Q: The target is UPF0235 protein GX748_01945, from the PVC group: MPWLTPTSDGCTVTVKATPRANRSEITGADPDWLRVRLQAPPVDGKANTELAALFASIFSIPKRAVELLSGDTARLKRIKLHGVPAETAAAVVARLTHDA

The starting nanobody, numbered sequentially along its chain: QVQLQESGGGLVQPGGSLRLSCAASGFTSRIQYMGWFRQAPGKEREFVAASNVLALTTNYADSVKGRFTISTDNAKNTVYLQMNSLNSGDTAVYYCAAKLVGISRSFGPGEFDYWGQGTQVTVSS

Backbone model:
Amino acid sequence: MPWLTPTSDGCTVTVKATPRANRSEITGADPDWLRVRLQAPPVDGKANTELAALFASIFSIPKRAVELLSGDTARLKRIKLHGVPAETAAAVVARLTHDA
Amino acid sequence: QVQLQESGGGLVQPGGSLRLSCAASGFTSRIQYMGWFRQAPGKEREFVAASNVLALTTNYADSVKGRFTISTDNAKNTVYLQMNSLNSGDTAVYYCAAKLVGISRSFGPGEFDYWGQGTQVTVSS
């Protein structure tokens, strides 16, 4: 899964974010990224803040444990999930995208 | 669309136990929390317990900690509430509720997307 990379204290995830959506959610997994929709507009870091909040909620970790590694102003972003093993991330994404 | 079906309510004596069940059907893959609220006559609907079915964690209202246990069977999309050491303050209609994946981590009733019809629990001597 190219979108998912294990790290020593968690994992990194590549996402492609679509702002100004009806709801904030993970809508699918492509090989190279997760498709993510965000309600927030793409201004003043609001989309990045919402992305962190969404992943913190999904994985039940503090918001600060979700770190933006790249893509501050881009739709393609890399985020670090501190304390989330890669196999946990894979299982949760599989559940969210499996029986649409 | 998600449908929720509660069962297990009834009449019980103080100190007794009941087990509630709630099965979810429909498009359940986006459910993050399944849980229970209750409403006594003349009172606001209040949070009882929730299970995060993704992260496998639980949350309880302080008034039920140590007496109630929430559990899930994810293969059946079913949540259970084991209620022990019941007292008259637990008399209420109990509602199953489901919260879809989202940003909010609070358990106000306005945060939940789907609701069951409710099942009555009555604790009387």

A: All structures and binding effects here are predicted by computation, and none has been measured.

Q: The first design is Leu100Tyr + Ser104Thr, in the binder's CDR3. Leu100 rests against target Arg23, and Ser104 grazes target Ser57. How does it fare?

A: It is disfavored by the calculation, so the starting design stays. Tyr100 and Thr104 touch the same partners, which leaves the decline unexplained.

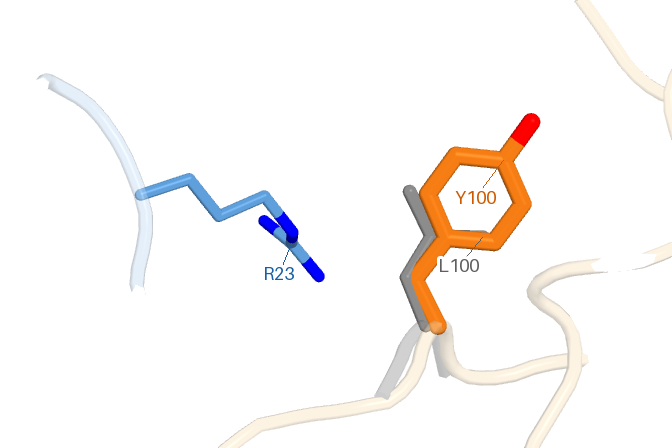
Leu100Tyr beside target Arg23, with the old side chain gray, the new one orange and target residues blue. Each close-up shows one of several predicted models, with close polar atoms joined by dashes; the text follows the consensus of the predictions, so the two can differ.

Q: What about Lys99Arg + Val101Pro, also in CDR3? Lys99 has no stable partner, while Val101 makes a backbone hydrogen bond to target Arg23 and leans on target Ile58.

A: The calculation favors it, and both changes carry forward. Arg99 remains unengaged, and Pro101 meets target Leu96. Binder Arg30 also reaches Leu96, giving up a salt bridge to target Glu25 but escaping the like charge of Arg23. Binder Ser29 loses its hydrogen bond to target Asp99, while binder Asn52 and Leu54 gain ones to target Ile58 and Arg95. Rigid proline may reseat the binder, though neither change is isolated.

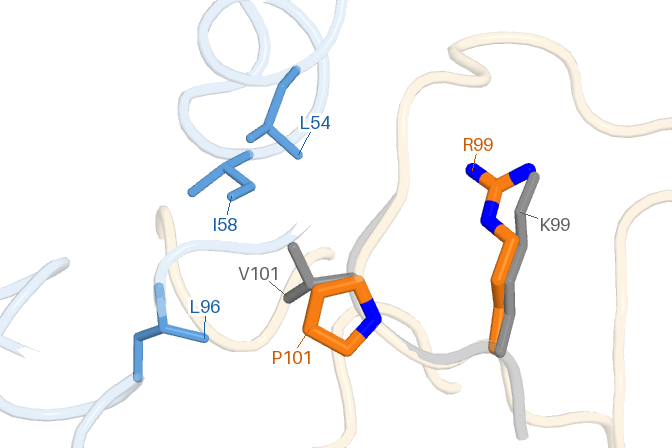
Val101Pro + Lys99Arg with target Leu54, Ile58 and Leu96.

Q: And Leu54Phe + Ala55Ser, in CDR2? Binder Leu54 lies against target Arg95 and Leu96, with a backbone hydrogen bond to Arg95. Ala55 touches target Phe59.

A: This is strongly disfavored against the best design so far, and no reliable complex emerges. The ring may crowd the target helix, or serine may be too polar beside Phe59.

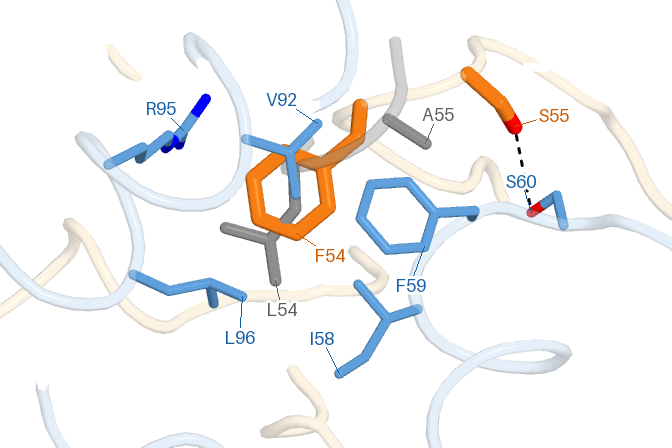
Leu54Phe + Ala55Ser near target Phe59, Arg95 and Leu96.

Q: Next is Gly102Val + Ile103Thr, in CDR3. Gly102's backbone hydrogen-bonds to target Ser57, and Ile103 covers target Glu50, Ala53 and Leu54.

A: The calculation strongly disfavors the pair, and the binder's placement becomes uncertain. Branched valine might distort the backbone at Ser57, but this design cannot separate the changes.

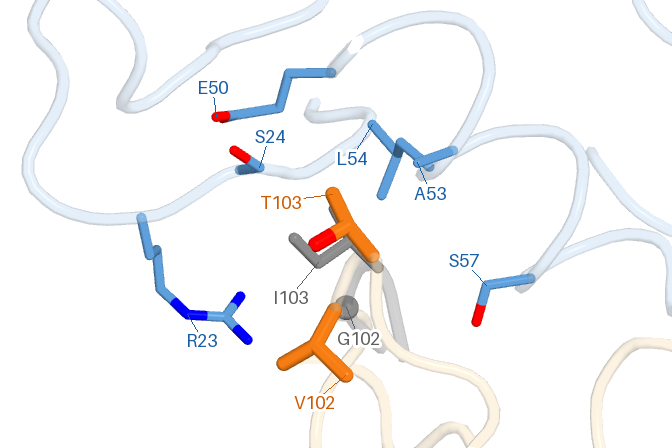
Gly102Val + Ile103Thr near target Glu50, Ala53, Leu54 and Ser57.

Q: How does Thr57Glu + Ser104Gly do? Thr57, in CDR2, touches and hydrogen-bonds to target Ser60. Ser104's backbone now hydrogen-bonds to target Ser57.

A: It is heavily disfavored, with no dependable binding arrangement. Glutamate may be too long for the Ser60 contact, or glycine may loosen CDR3.

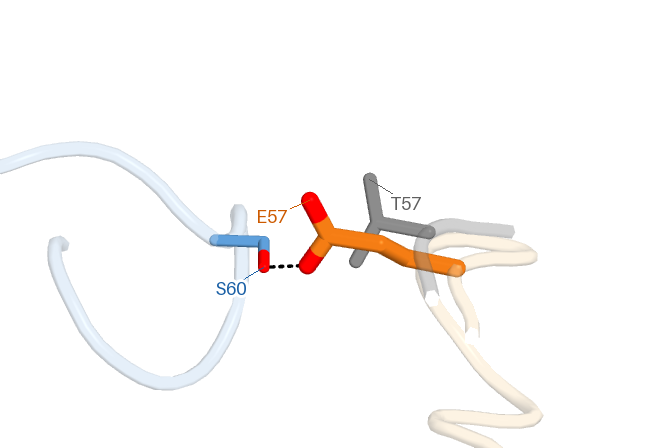
Thr57Glu beside target Ser60.

Q: What of Gln32Leu, in CDR1? Gln32 hydrogen-bonds to target Ser57, backbone included, and touches target Ile58.

A: The calculation strongly disfavors it and cannot place the binder with confidence. Leucine's side chain cannot form hydrogen bonds, which this version of the interface may need.

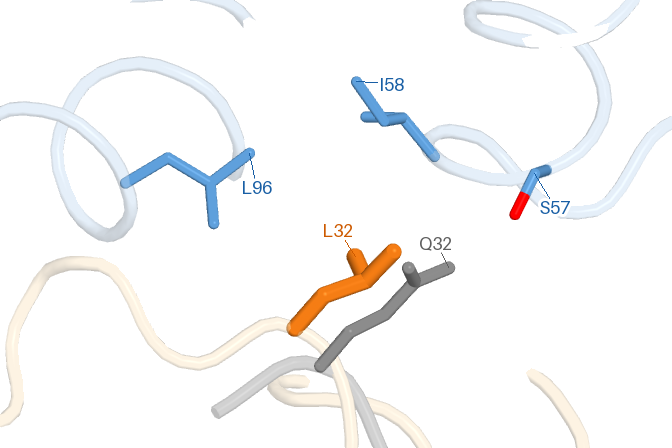
Gln32Leu among target Ser57, Ile58 and Leu96.

Q: And Leu54Ile, at the binder residue lying on target Arg95 and Leu96?

A: It is strongly disfavored. Ile54 keeps both contacts and the backbone hydrogen bond to Arg95, so the contacts offer no explanation.

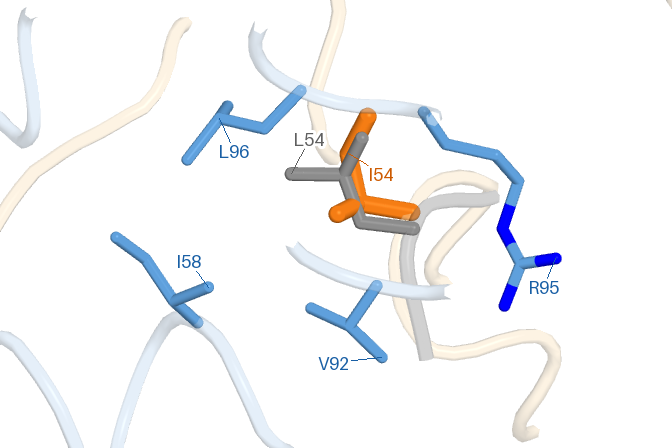
Leu54Ile with target Ile58, Val92, Arg95 and Leu96.

Q: What does Ile103Thr do alone, where isoleucine covers target Glu50, Ala53 and Leu54?

A: It is favored by the calculation and joins the best design so far. Thr103 keeps Ala53 and Leu54 but leaves Glu50, plausibly sparing that charged residue a greasy neighbor. This also points to Gly102Val as the trouble in the earlier pair.

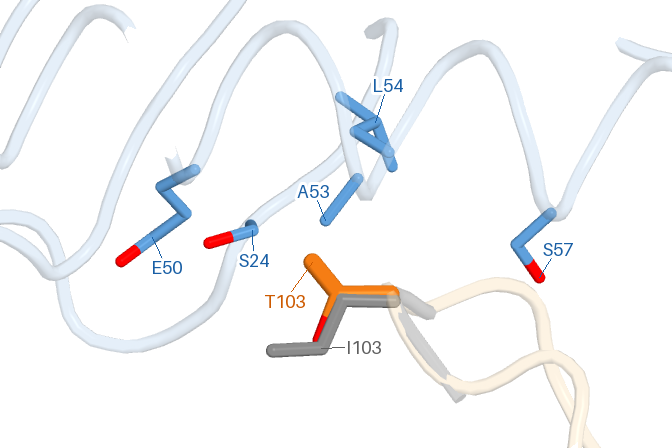
Ile103Thr with target Glu50, Ala53 and Leu54.

Q: Then comes Leu54Arg + Arg105Ser. Binder Leu54 still sits on target Arg95 and Leu96, and Arg105, in CDR3, lies across target Ala56, Ser57 and Pro62.

A: The calculation strongly disfavors this, finding no convincing complex. Arg54 would bring positive charge beside Arg95, and serine is probably too short to replace Arg105. Either could be responsible.

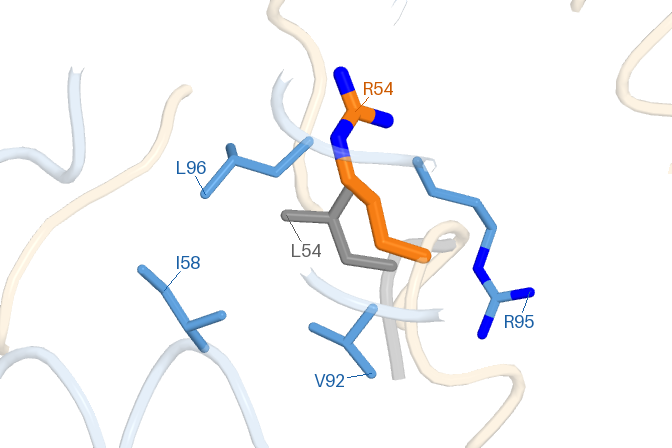
Leu54Arg, laid onto the earlier design's pose, near target Val92, Arg95 and Leu96.

Q: What about Pro101Ala + Gly102Phe? Pro101 touches target Leu96, and the backbones of Pro101 and Gly102 hydrogen-bond to target Arg23 and Ser57, respectively.

A: Heavily disfavored, this design has no trustworthy placement. Losing proline's stiffness or adding a bulky hydrophobic ring could unsettle the loop.

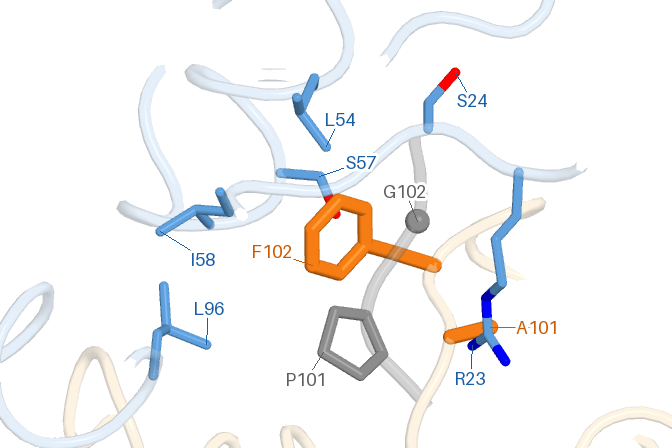
Pro101Ala + Gly102Phe near target Arg23, Ser57 and Leu96.

Q: And Arg30Ser + Gln32Thr, in CDR1? Arg30 hydrogen-bonds to the backbone of target Arg95 and His98 and touches Leu96. Gln32 still bonds to target Ser57.

A: The pair is strongly disfavored, and the predicted complex is unreliable. Both replacements are polar but perhaps too short to reach those partners.

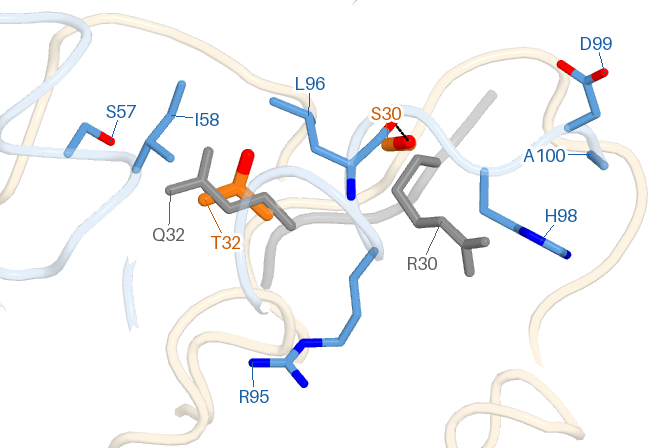
Arg30Ser + Gln32Thr near target Ser57, Arg95, Leu96 and His98.

Q: How about Gln32Val alone, replacing the side chain bonded to target Ser57?

A: The calculation strongly disfavors it and settles on no clear arrangement. Valine gives up the hydrogen bonds and probably offers too little packing in return.

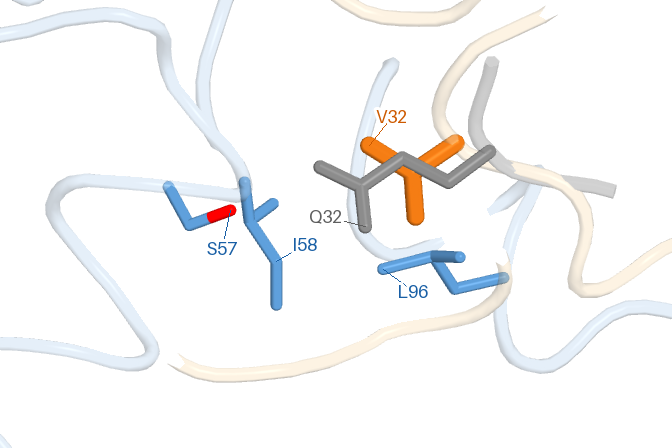
Gln32Val among target Ser57, Ile58 and Leu96.

Q: Next is Arg30Ala + Gly102His. Arg30 holds the target backbone at Arg95 and His98 and touches Leu96, while Gly102 bonds to target Ser57.

A: This is disfavored. Ala30 keeps Leu96 but loses the hydrogen bonds, a plausible cost. His102 retains its backbone bond, and binder Arg99 gains a hydrogen bond to Ser57, so a side chain at 102 need not abolish the modelled complex.

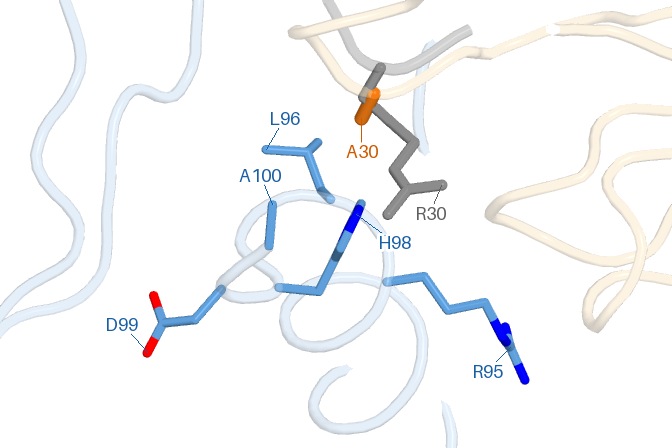
Arg30Ala near target Arg95, Leu96 and His98.

Q: What of Arg30Tyr + Tyr33Asn? Arg30 has those same partners, and Tyr33, also in CDR1, brushes target Ser57 and Ser60.

A: The calculation strongly disfavors it. Tyr30 lies against target Arg95, Leu96 and His98, keeping the backbone bond to Arg95 but not to His98. Asn33 has no lasting contact. Either loss may matter.

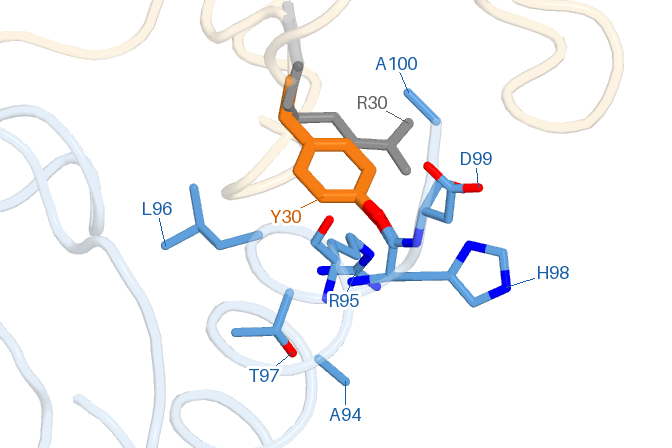
Arg30Tyr with target Arg95, Leu96 and His98.

Q: And Leu100Arg, where leucine now only skims target Arg23?

A: The calculation is essentially indifferent, so Leu100 stays. Arg100 presses against Arg23, but like charges meet, and binder Arg30 loses its bond to target Arg95. These effects may cancel.

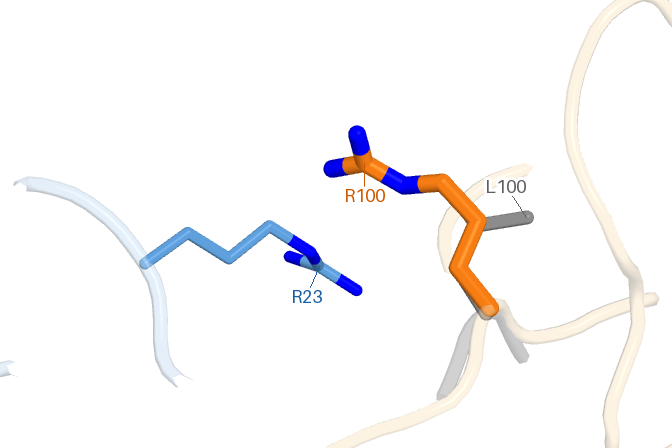
Leu100Arg beside target Arg23.

Q: How does Leu56Glu + Arg105Pro fare? Leu56, in CDR2, rests on target Arg95, and Arg105 spans target Ala56, Ser57 and Pro62.

A: It is strongly disfavored. Glu56 stays against Arg95 and adds a salt bridge, but Pro105 leaves the target, and binder Ser104 loses its backbone bond to Ser57. Disruption of CDR3 may outweigh the new charge pair.

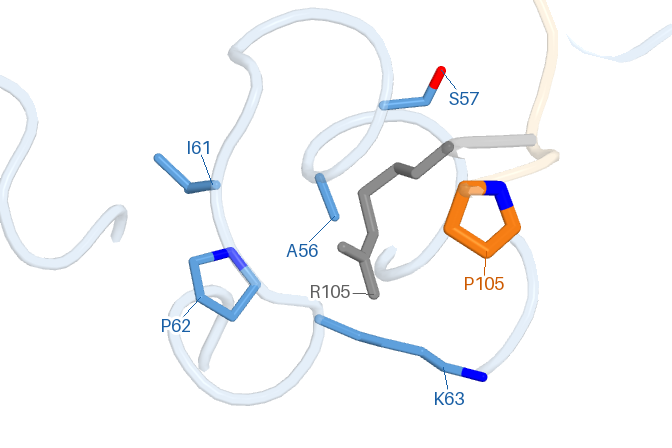
Arg105Pro near target Ala56, Ser57 and Pro62.

Q: What about Gln32Leu + Leu54Ile? Gln32 bonds to target Ser57, and binder Leu54 sits on target Arg95 and Leu96.

A: The calculation favors the pair, and both changes carry forward. Leu32 trades the hydrogen bonds for packing against target Ile58, while Ile54 keeps leucine's contacts and adds target Val92. Together they may fit this hydrophobic patch better. Each was strongly disfavored alone, but before Thr103 arrived, so they could depend on each other, on Thr103, or on both.

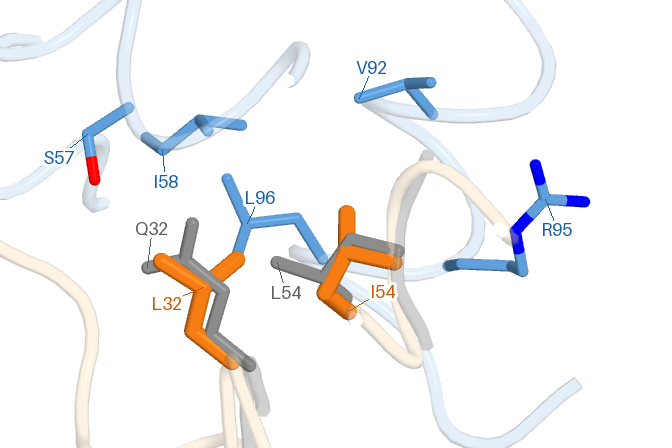
Gln32Leu + Leu54Ile with target Ile58, Val92, Arg95 and Leu96.

Q: And Leu56Gln + Thr103Leu? Leu56 rests on target Arg95, and Thr103 on target Ala53 and Leu54.

A: This is heavily disfavored by the calculation. Gln56 still touches Arg95, Leu103 extends to target Glu50, and binder Pro101 loses its backbone bond to target Arg23. As with isoleucine, a larger hydrophobic residue beside Glu50 may fit poorly, though Gln56 could contribute.

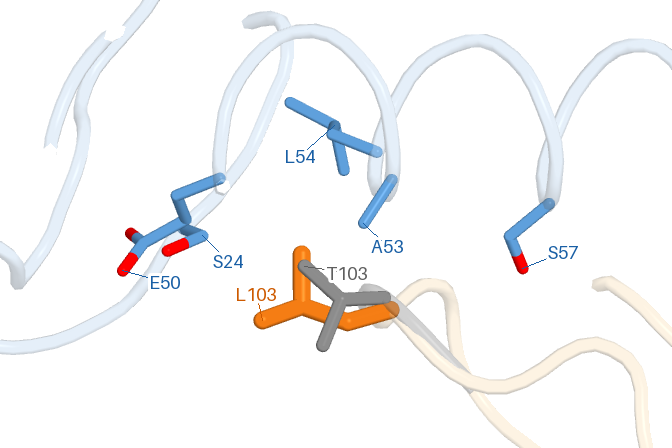
Thr103Leu with target Glu50, Ala53 and Leu54.

Q: Which design is best overall?

A: The one carrying Gln32Leu + Leu54Ile + Lys99Arg + Val101Pro + Ile103Thr. It is strongly favored over the start, with a confidently predicted interface.

Its sequence is: QVQLQESGGGLVQPGGSLRLSCAASGFTSRILYMGWFRQAPGKEREFVAASNVIALTTNYADSVKGRFTISTDNAKNTVYLQMNSLNSGDTAVYYCAARLPGTSRSFGPGEFDYWGQGTQVTVSS

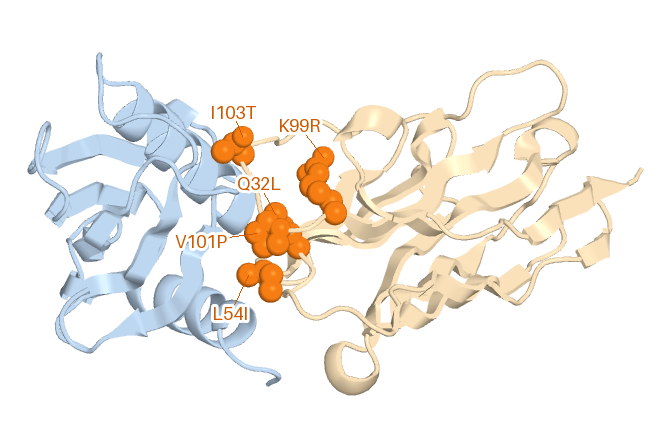
The final complex, with the target pale blue, the binder pale orange and side chains that differ from the start as orange spheres.

Q: What does this target want from a binder?

A: The predictions favor hydrophobic packing on the target's helices: binder Leu32 on Ile58, Ile54 on Val92, Arg95 and Leu96, Ala55 on Phe59, and Leu56 on Arg95. Leu32 and Ile54 are favored only as a pair, with Thr103 present. At 103, small, polar threonine suits target Ala53 and Leu54 while staying clear of Glu50.

Hydrogen bonds surround this packing. Binder Tyr33, Asn52 and Thr57 offer polar groups to target Ser60, and the CDR3 backbone holds target Arg23 through Pro101 and Ser57 through Gly102 and Ser104. Long arginines suit binder position 30, reaching the backbone of target Arg95, and position 105, lying across target Ala56 and Ser57.

The predictions discourage valine at binder position 32 and larger hydrophobic residues at 103. Designs that replace Gly102, Arg30 or Arg105, or put phenylalanine or arginine at 54, are also disfavored, although each of those changes comes paired with another.